# Fitting an antibody to an acidic helical surface

An acidic protein surface poses a problem of compensation: carboxylates that lose their water to a binder need new partners, while the nonpolar groups between them need cover. The site here, on a bacterial CdiA-CT RNase A domain-containing protein from Streptomyces, is a largely helical stretch rich in aspartate and glutamate, with neighbouring loops. The binder is an antibody Fv.

Target sequence: MRTRLRDDSSASSASSFKDLTSAQRFTQAALDDVDNADRIEKWIERVERRKQNNPGWDPNNSKIQPPIELSFNDVTGSTISGTDYAQNGDRAQASDTHKVRVVLRYRDGLNPPFTVVTSMPVN

Starting Fv: VH: EVQLAESGGGLVQPGGSLRLSCAASGFTLSKNTMHWVRQVTGNGLEWVSTILRSGSTSYSDSVKGRFTVSRENAKNALFLQINGLRAGDTAVYYCARLIKIGGGWPFLWGRGTLVTVSS VL: DIQMTQSPSSLSASLGDRVTITCRASQTVYSRLNWYQQKPGKAPKLLIYGASNLHIGVPSRFSGSGSGTDFTLTISSLQPEDFATYYCQQITAVPGITFGQGTRLEIK

The predicted pose of the binder on its target:
Amino acid sequence: MRTRLRDDSSASSASSFKDLTSAQRFTQAALDDVDNADRIEKWIERVERRKQNNPGWDPNNSKIQPPIELSFNDVTGSTISGTDYAQNGDRAQASDTHKVRVVLRYRDGLNPPFTVVTSMPVN
Amino acid sequence: EVQLAESGGGLVQPGGSLRLSCAASGFTLSKNTMHWVRQVTGNGLEWVSTILRSGSTSYSDSVKGRFTVSRENAKNALFLQINGLRAGDTAVYYCARLIKIGGGWPFLWGRGTLVTVSS
Amino acid sequence: DIQMTQSPSSLSASLGDRVTITCRASQTVYSRLNWYQQKPGKAPKLLIYGASNLHIGVPSRFSGSGSGTDFTLTISSLQPEDFATYYCQQITAVPGITFGQGTRLEIK
Repeated sequence: MRTRLRDDSSASSASSFKDLTSAQRFTQAALDDVDNADRIEKWIERVERRKQNNPGWDPNNSKIQPPIELSFNDVTGSTISGTDYAQNGDRAQASDTHKVRVVLRYRDGLNPPFTVVTSMPVN
Repeated sequence: EVQLAESGGGLVQPGGSLRLSCAASGFTLSKNTMHWVRQVTGNGLEWVSTILRSGSTSYSDSVKGRFTVSRENAKNALFLQINGLRAGDTAVYYCARLIKIGGGWPFLWGRGTLVTVSS
Repeated sequence: DIQMTQSPSSLSASLGDRVTITCRASQTVYSRLNWYQQKPGKAPKLLIYGASNLHIGVPSRFSGSGSGTDFTLTISSLQPEDFATYYCQQITAVPGITFGQGTRLEIK
């Protein structure tokens, strides 16, 4: 986020959910989506196979690629574009978002065997 | 050829238990998301339980704490342990395979097994 | 949970009639909606997947339409073998799969 604040014309946007309840609801919906759930299950299978076949490899370095995304009809949160912030500063206008992006990292020993590293509303 | 065959239903007293089985053929059960769905006589279909490919499980609120879904990979079979049975659990129990066709996610169903909880 | 409401609960119709059955979701299910036919003593049989895609082997008189919250199953010319109960199913999320209460289609 620091690079985004200083050169937002070349960086990503800043985003926030409305509140914690909204963040939990949209994140869980993105993970539970039937297509995303299938992707997550296939990713877990690949990590566990590699762990079994490669003693010494740390499976906890693995993240799902690309991140999990889901689009919604509902507003998921708001974002300020790096370009708008660079041009207008504190007067930059937030816009509504209708998607979330979720970064998962494998965590051996958990059920399910991953954690949410980042969840953010996006466009 | 039948791909899913349920068994283990029968007559049981309230508070009793049964273990339902679902034998799979023509595919590897553990590489598929599998479900249990029940149909109460005279009523519609109710999702009961899911087991994901990873082995993670989920349950409807109506059965949580009483029912346990599991699988045995060596037998290529899905199981549902149903405890603390009540009259409202009387139903035909189906196992179902979640499949992907193009962009859709339909169920393919077994033949069902009847559970009757005597009053 | 997403509530699925079918209308009507039952319907009497004559051979050759055009029949429509509706399914409404309490929130968007996008196009993640399936239609099943069930005859007495039998398992549900897939008719339509993904709201509008006809499953292989299903007669072309069946069609599905809709997205979001409102969905329709249509039988363009009713045949004797079509007297059955019809269910919609949403499958937007893996936990929380829900079905409509069913529409019983009877001969009149």

All structures and binding outcomes here are computed predictions, with no affinity measurements behind them. Residues are numbered sequentially along each chain, not by an antibody convention. Each round is compared with the parent sequence, the best design up to that point.

## Round 1

Mutating light-chain Thr28 to Glu and Arg32 to Gln is predicted to be very harmful, and no reliable binding pose emerges. In the parent sequence, Arg32 of CDR-L1 forms salt bridges with target Asp33 and Asp35 and rests against target Val34, whereas Thr28 only grazes target Asn73. Removing a cation while adding an anion plausibly suits this acidic surface poorly.

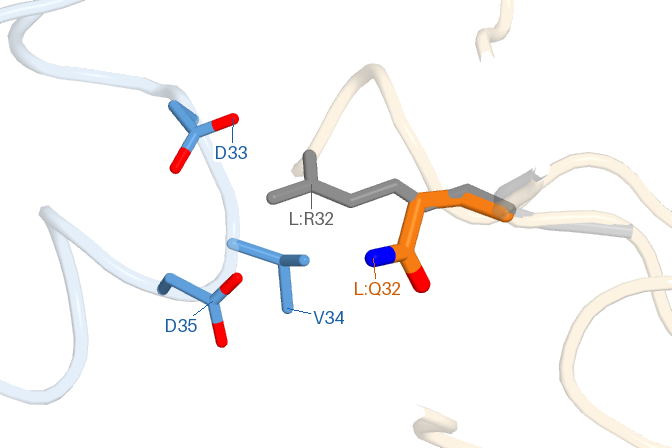
Light-chain Arg32 to Gln, overlaid on the parent pose near target Asp33, Val34 and Asp35, with the old side chain gray, the new one orange and target residues blue. In every panel, a dashed line is a polar contact in that particular model; the discussion ignores those that don't recur across predictions.

## Round 2

Heavy-chain Leu52 to Glu with light-chain Tyr30 to Arg is predicted to be strongly harmful. Leu52, in CDR-H2, lies against target Glu41, and Tyr30 hydrogen-bonds to the backbone of target Ser71. The variant cannot be placed with confidence, so repulsion between the new glutamate and target Glu41 is only one possible cause.

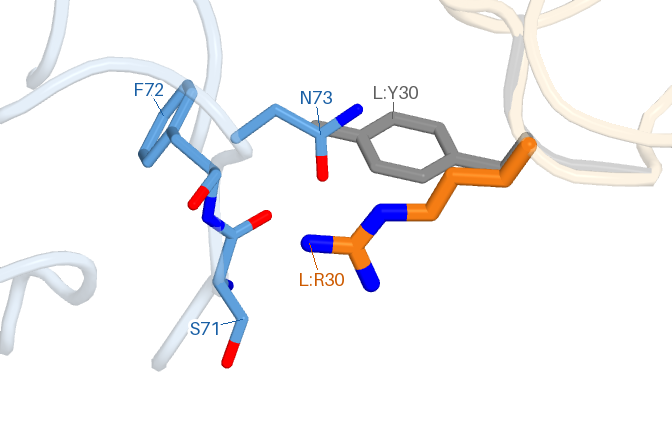
Light-chain Tyr30 to Arg, overlaid on the parent pose beside target Ser71, Phe72 and Asn73.

## Round 3

Changing heavy-chain Arg53 to His and light-chain Arg32 to Met is predicted to do great harm, leaving the pose uncertain. Arg53 normally pairs with target Asp38 and Glu45, although it also sits near the like charge of target Lys42. Histidine is shorter and mostly neutral, and methionine is uncharged, so both chains probably forfeit their salt bridges at these positions.

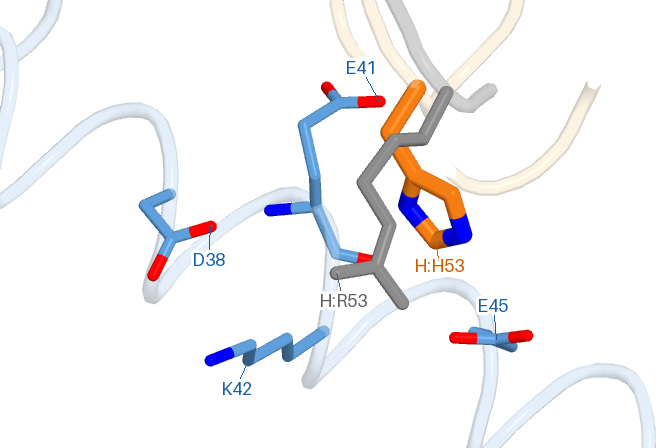
Heavy-chain Arg53 to His, overlaid on the parent pose near target Asp38, Glu41, Lys42 and Glu45.

## Round 4

The pairing of heavy-chain Arg53 to Tyr with light-chain Thr28 to Pro is predicted to be very harmful. No dependable pose is found. Tyrosine cannot supply the charge that Arg53 offers target Asp38 and Glu45, but proline might also distort CDR-L1, so either could be responsible. The starting design remains the parent sequence.

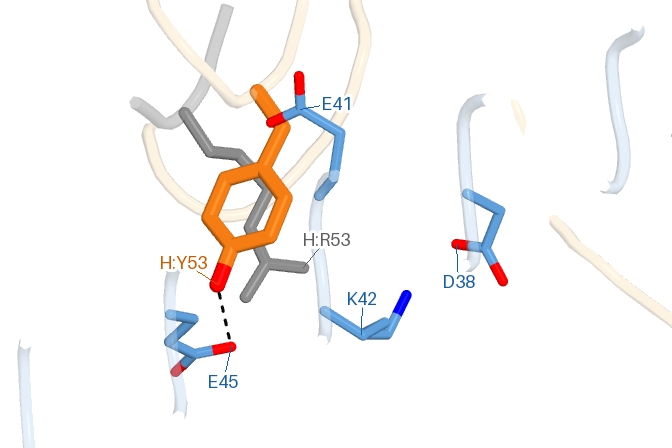
Heavy-chain Arg53 to Tyr, with target Asp38, Glu41, Lys42 and Glu45.

## Round 5

Heavy-chain Ser54 to Tyr is predicted to be helpful and is carried forward. Serine's hydrogen bonds with target Glu41 give way to a ring lying against target Glu41, Ile44, Pro112 and Pro113. That glutamate finds other partners: a hydrogen bond from heavy-chain Thr33 and a salt bridge from heavy-chain Arg53. The gain probably comes from covering nonpolar surface while keeping the carboxylate satisfied.

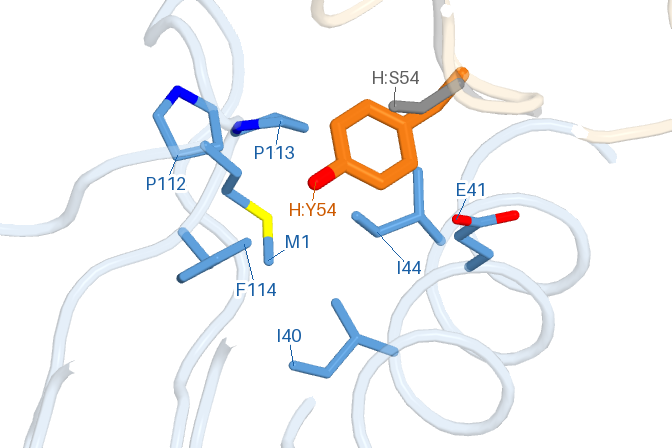
Heavy-chain Ser54 to Tyr, with target Glu41, Ile44, Pro112 and Pro113.

## Round 6

Together, heavy-chain Thr33 to Asn and Leu52 to Gln are predicted to be harmful. Asn33 preserves the CDR-H1 hydrogen bond to target Glu41, but Gln52 makes no lasting contact where leucine did. Neighbouring heavy-chain Arg53 also loses its salt bridges to target Asp38 and Glu41, suggesting that the packing here helps position it.

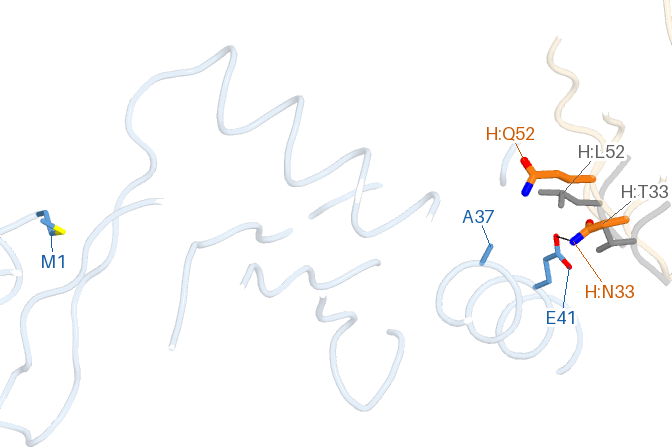
Heavy-chain Leu52 to Gln and Thr33 to Asn, with target Ala37 and Glu41.

## Round 7

Heavy-chain Ser56 to Trp plus light-chain Ala93 to Ser is predicted to be helpful, and both mutations enter the parent sequence. Ser56 only brushes target Asn111, whereas the broad indole settles against that residue and target Pro112. In CDR-L3, Ser93 touches target Asp32 much as alanine did. The added aromatic packing is an attractive explanation, though neither mutation is tested alone.

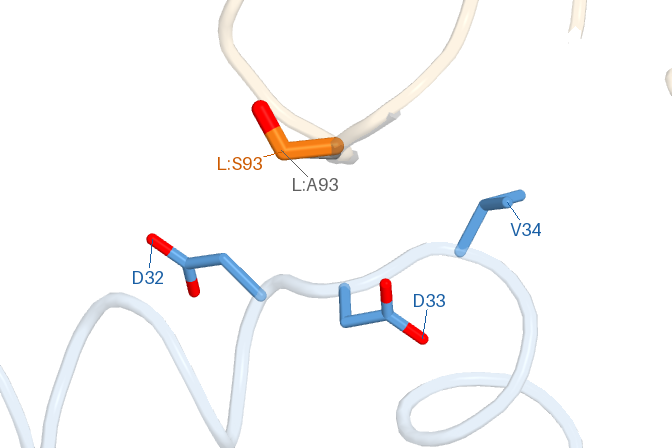
Light-chain Ala93 to Ser, with target Asp32, Asp33 and Val34.

## Round 8

Introducing heavy-chain Gly55 to Arg and light-chain Val94 to Arg is predicted to be very harmful. Arg55 scarcely reaches target Glu48. Arg94 keeps valine's backbone hydrogen bond with target Asp32 and contact with target Val34, and adds contact with target Ala37 and a salt bridge to target Glu41.

Meanwhile, heavy-chain Arg53 loses its own bridge to Glu41 and its hydrogen bond to the target Asp38 backbone, and lies near target Lys42. The new ion pair may simply displace an existing one.

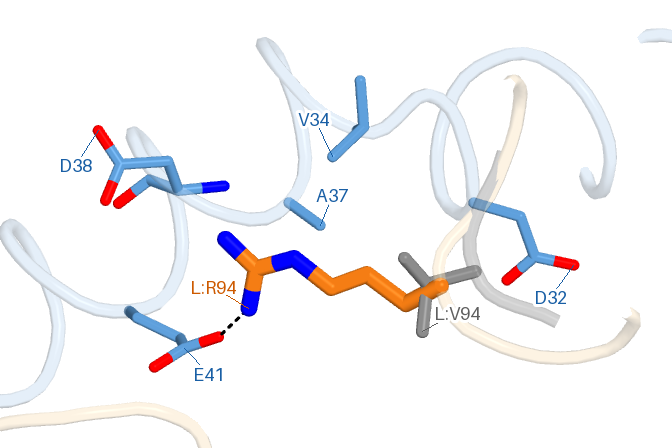
Light-chain Val94 to Arg, with target Asp32, Val34, Ala37 and Glu41.

## Round 9

Heavy-chain Trp105 to Phe, combined with light-chain Ile91 to Asp, is predicted to be severely harmful, with no trustworthy pose. Trp105 of CDR-H3 covers target Val34 and Asp38 and hydrogen-bonds to target Asp35, a bond phenylalanine's side chain cannot make. Ile91 only skims target Val34, but aspartate would bring negative charge toward an already acidic patch. Both changes could contribute.

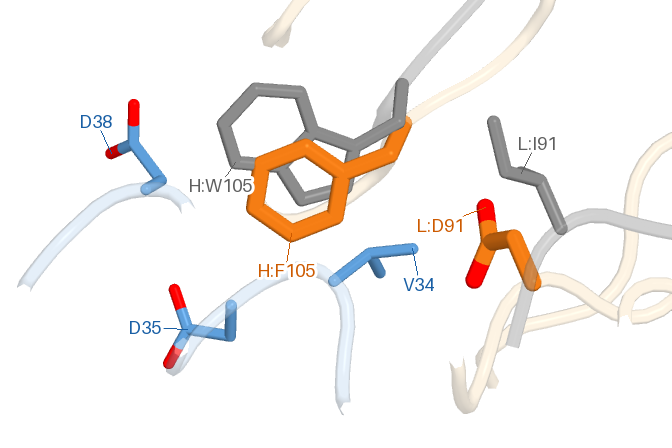
Heavy-chain Trp105 to Phe and light-chain Ile91 to Asp, with target Val34, Asp35 and Asp38.

## Round 10

Returning heavy-chain Tyr54 to Ser while mutating light-chain Pro95 to Thr is predicted to be helpful, and both are kept. Thr95 hydrogen-bonds to target Asp32, which proline merely touched. Light-chain Ser93 gains a bond to that residue's backbone, and light-chain Val94 now packs against target Asp32 and Ala37.

Ser54 gives up the target prolines but still touches target Ile44 and regains its hydrogen bonds with target Glu41, which parts from heavy-chain Thr33 and Arg53. Heavy-chain Trp56 loses contact with target Asn111. Since tyrosine was favored earlier, the closer CDR-L3 fit may explain the gain, but serine could also suit the new Trp56 background.

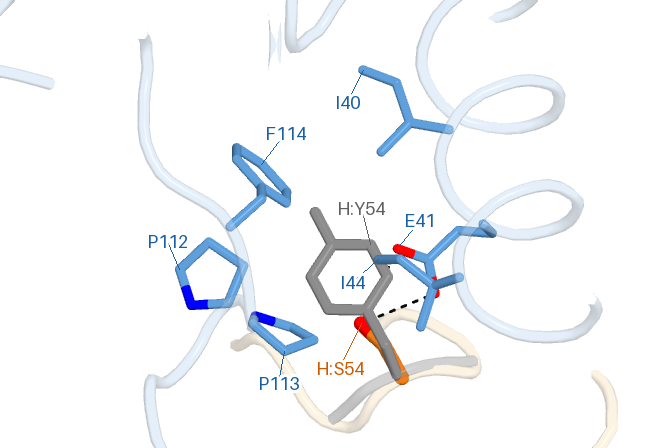
Heavy-chain Tyr54 to Ser, with target Glu41, Ile44, Pro112 and Pro113.

## Round 11

Heavy-chain Leu52 to Lys alongside Trp105 to Leu is predicted to be highly harmful, and the complex has no well-defined pose. Lysine might seem a natural partner for target Glu41, but it replaces branched packing with a flexible chain. Leucine at 105 offers less cover for target Val34 and no side-chain donor for target Asp35. Their effects cannot be separated.

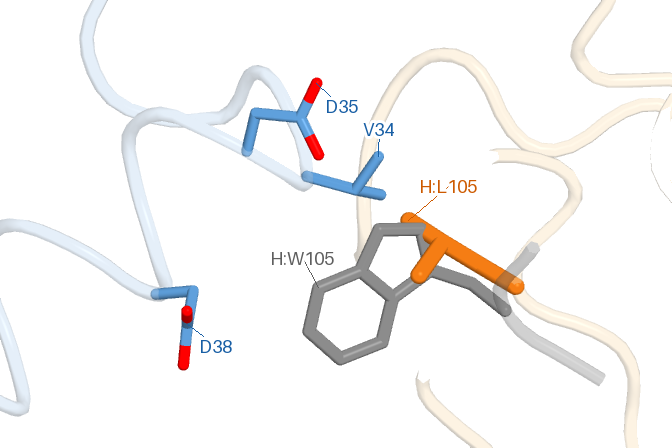
Heavy-chain Trp105 to Leu, with target Val34, Asp35 and Asp38.

## Round 12

With heavy-chain Trp105 to Tyr and light-chain Arg32 to His, the change is predicted to be harmful. Both new residues still touch target Val34 and hydrogen-bond to target Asp35, which may explain why a pose survives. However, the arginine's salt bridges to target Asp33 and Asp35 disappear, as does light-chain Ser93's packing on target Asp32. Neutral hydrogen bonds appear an incomplete substitute for ion pairs here.

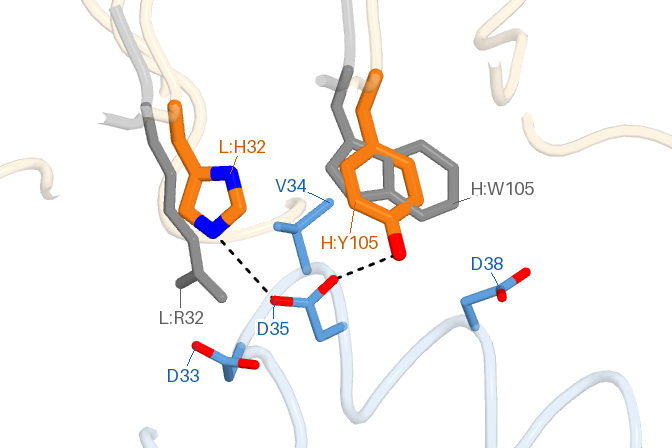
Heavy-chain Trp105 to Tyr and light-chain Arg32 to His, with target Asp33, Val34, Asp35 and Asp38.

## Round 13

Heavy-chain Leu52 to Arg with Arg53 to Glu is predicted to be harmless but no improvement, so the parent sequence stands. Glu53 loses the bridges to target Asp38 and Glu45 and sits near the like charges of target Asp38 and Glu41. Arg52, however, keeps contact with Glu41, pairs with target Asp32 and hydrogen-bonds to the target Leu31 backbone. Heavy-chain Trp56 also reaches target Leu31 and Phe114. These gains apparently offset the charge reversal.

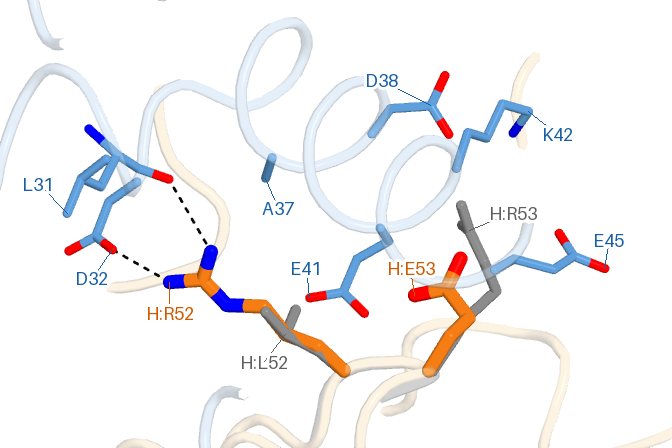
Heavy-chain Leu52 to Arg and Arg53 to Glu, with target Leu31, Asp32, Asp38, Glu41 and Glu45.

## Round 14

Heavy-chain Lys100 to Arg and light-chain Ser93 to Asn are predicted to be neutral as a pair and are not retained. The CDR-H3 cation switches its salt bridge from target Asp38 to Asp35 and escapes target Lys42, while heavy-chain Trp56 regains target Asn111. Asn93 still touches target Asp32, but the hydrogen bonds to it from light-chain positions 93 and 95 are lost, along with Val94's packing there. Gains and losses seem to balance.

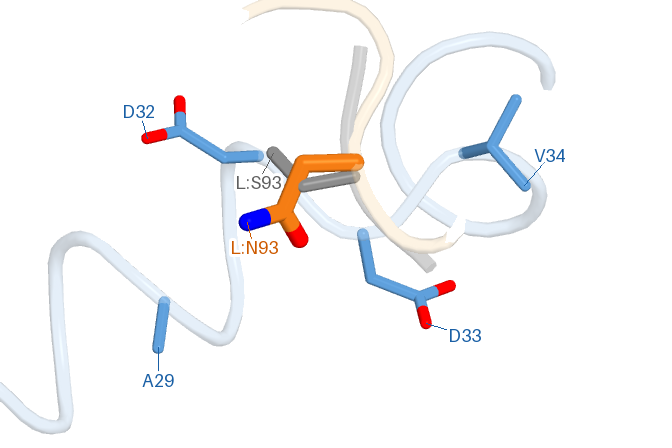
Light-chain Ser93 to Asn, with target Asp32, Asp33 and Val34.

## Round 15

On its own, heavy-chain Gly55 to Arg is predicted to be harmless, without a benefit that would carry it forward. Like glycine, the arginine hardly meets target Asn111, although heavy-chain Lys100 loses its bridge to target Asp38 and heavy-chain Arg53 its packing on target Glu41. This tolerance points to light-chain Val94 to Arg as the likelier problem in round 8, bearing in mind that the parent sequence has since changed.

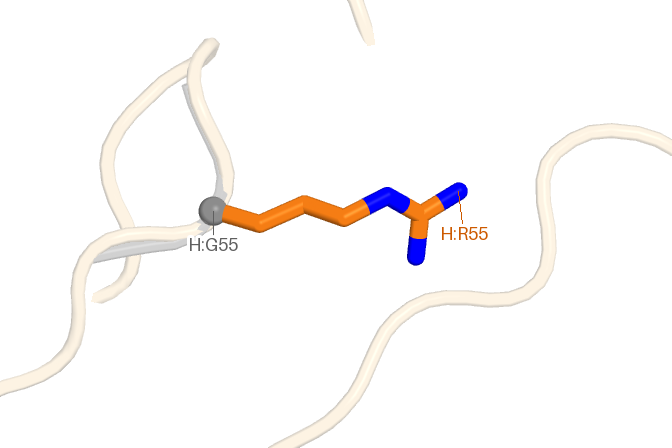
Heavy-chain Gly55 to Arg, with no target residue near enough to be drawn.

## Round 16

Mutating light-chain Thr92 to Glu and Val94 to Tyr is predicted to be very harmful. Glu92 keeps the backbone hydrogen bond with target Val34 but places a carboxylate beside target Asp33. Tyr94 still touches target Asp32 and Ala37, yet loses valine's backbone bond to Asp32 and its contact with Val34. Light-chain Thr95 also releases Asp32. Repulsion and excess bulk may both disturb this close-fitting loop.

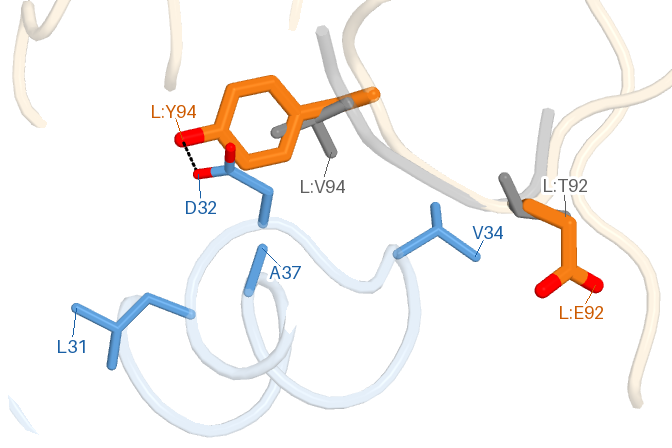
Light-chain Val94 to Tyr and Thr92 to Glu, with target Asp32, Val34 and Ala37.

## Round 17

The single mutation heavy-chain Leu52 to Phe is predicted to be harmful. Both side chains lie against target Glu41, so the contacts do not explain the loss. A rigid ring may simply fit less well than leucine.

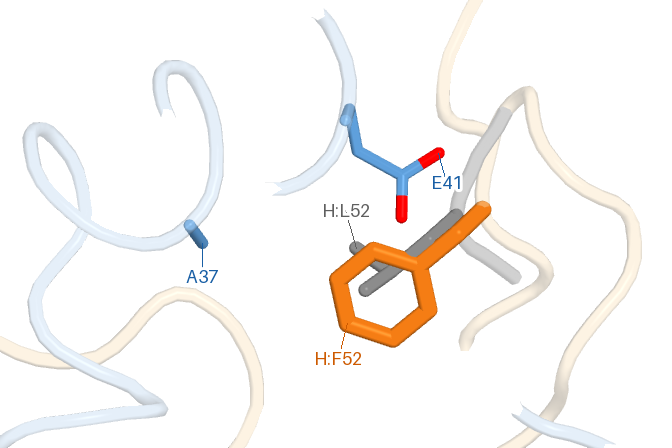
Heavy-chain Leu52 to Phe, with target Ala37 and Glu41.

## The resulting design and what the target favors

The best design comes from round 10. It carries heavy-chain Ser56 to Trp and light-chain Ala93 to Ser and Pro95 to Thr. It is predicted to bind far better than the starting Fv, with a confidently modelled interface.

Final Fv: VH: EVQLAESGGGLVQPGGSLRLSCAASGFTLSKNTMHWVRQVTGNGLEWVSTILRSGWTSYSDSVKGRFTVSRENAKNALFLQINGLRAGDTAVYYCARLIKIGGGWPFLWGRGTLVTVSS VL: DIQMTQSPSSLSASLGDRVTITCRASQTVYSRLNWYQQKPGKAPKLLIYGASNLHIGVPSRFSGSGSGTDFTLTISSLQPEDFATYYCQQITSVTGITFGQGTRLEIK

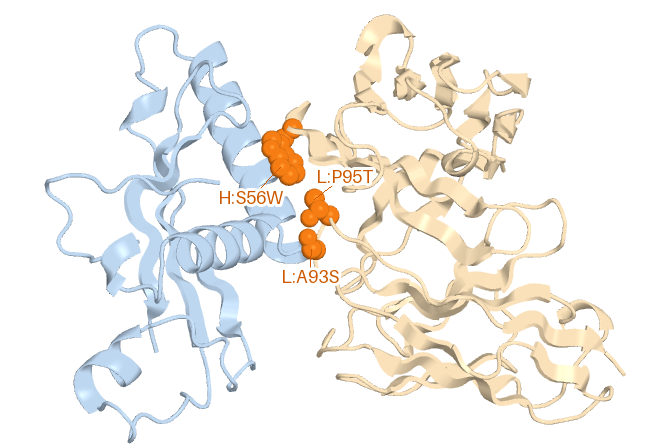
The whole final complex, with the target pale blue, the binder pale orange and side chains that differ from the start as orange spheres.

The predictions favor cations placed to meet specific carboxylates: light-chain Arg32 for target Asp33 and Asp35, heavy-chain Arg53 for target Asp38 and Glu45, and heavy-chain Lys100 for Asp38. They also favor a large aromatic hydrogen-bond donor at heavy-chain 105, covering target Val34 while satisfying Asp35. These preferences rest on paired mutations, and Arg53 proves replaceable when arginine occupies position 52.

In CDR-L3, the favored arrangement keeps the backbones of light-chain Thr92 and Val94 bonded to target Val34 and Asp32, with a compact nonpolar side chain at 94 and small hydroxyl residues at 93 and 95. In CDR-H2, it places leucine at heavy-chain 52 against target Glu41, serine or tyrosine at 54 depending on context, and tryptophan at 56 over target Pro112.

The predictions disfavor acidic side chains near target carboxylates without compensation, bulky replacements for light-chain Val94 and phenylalanine at heavy-chain 52. Extra positive charge brings no predicted reward when it lacks a partner or competes for one already engaged.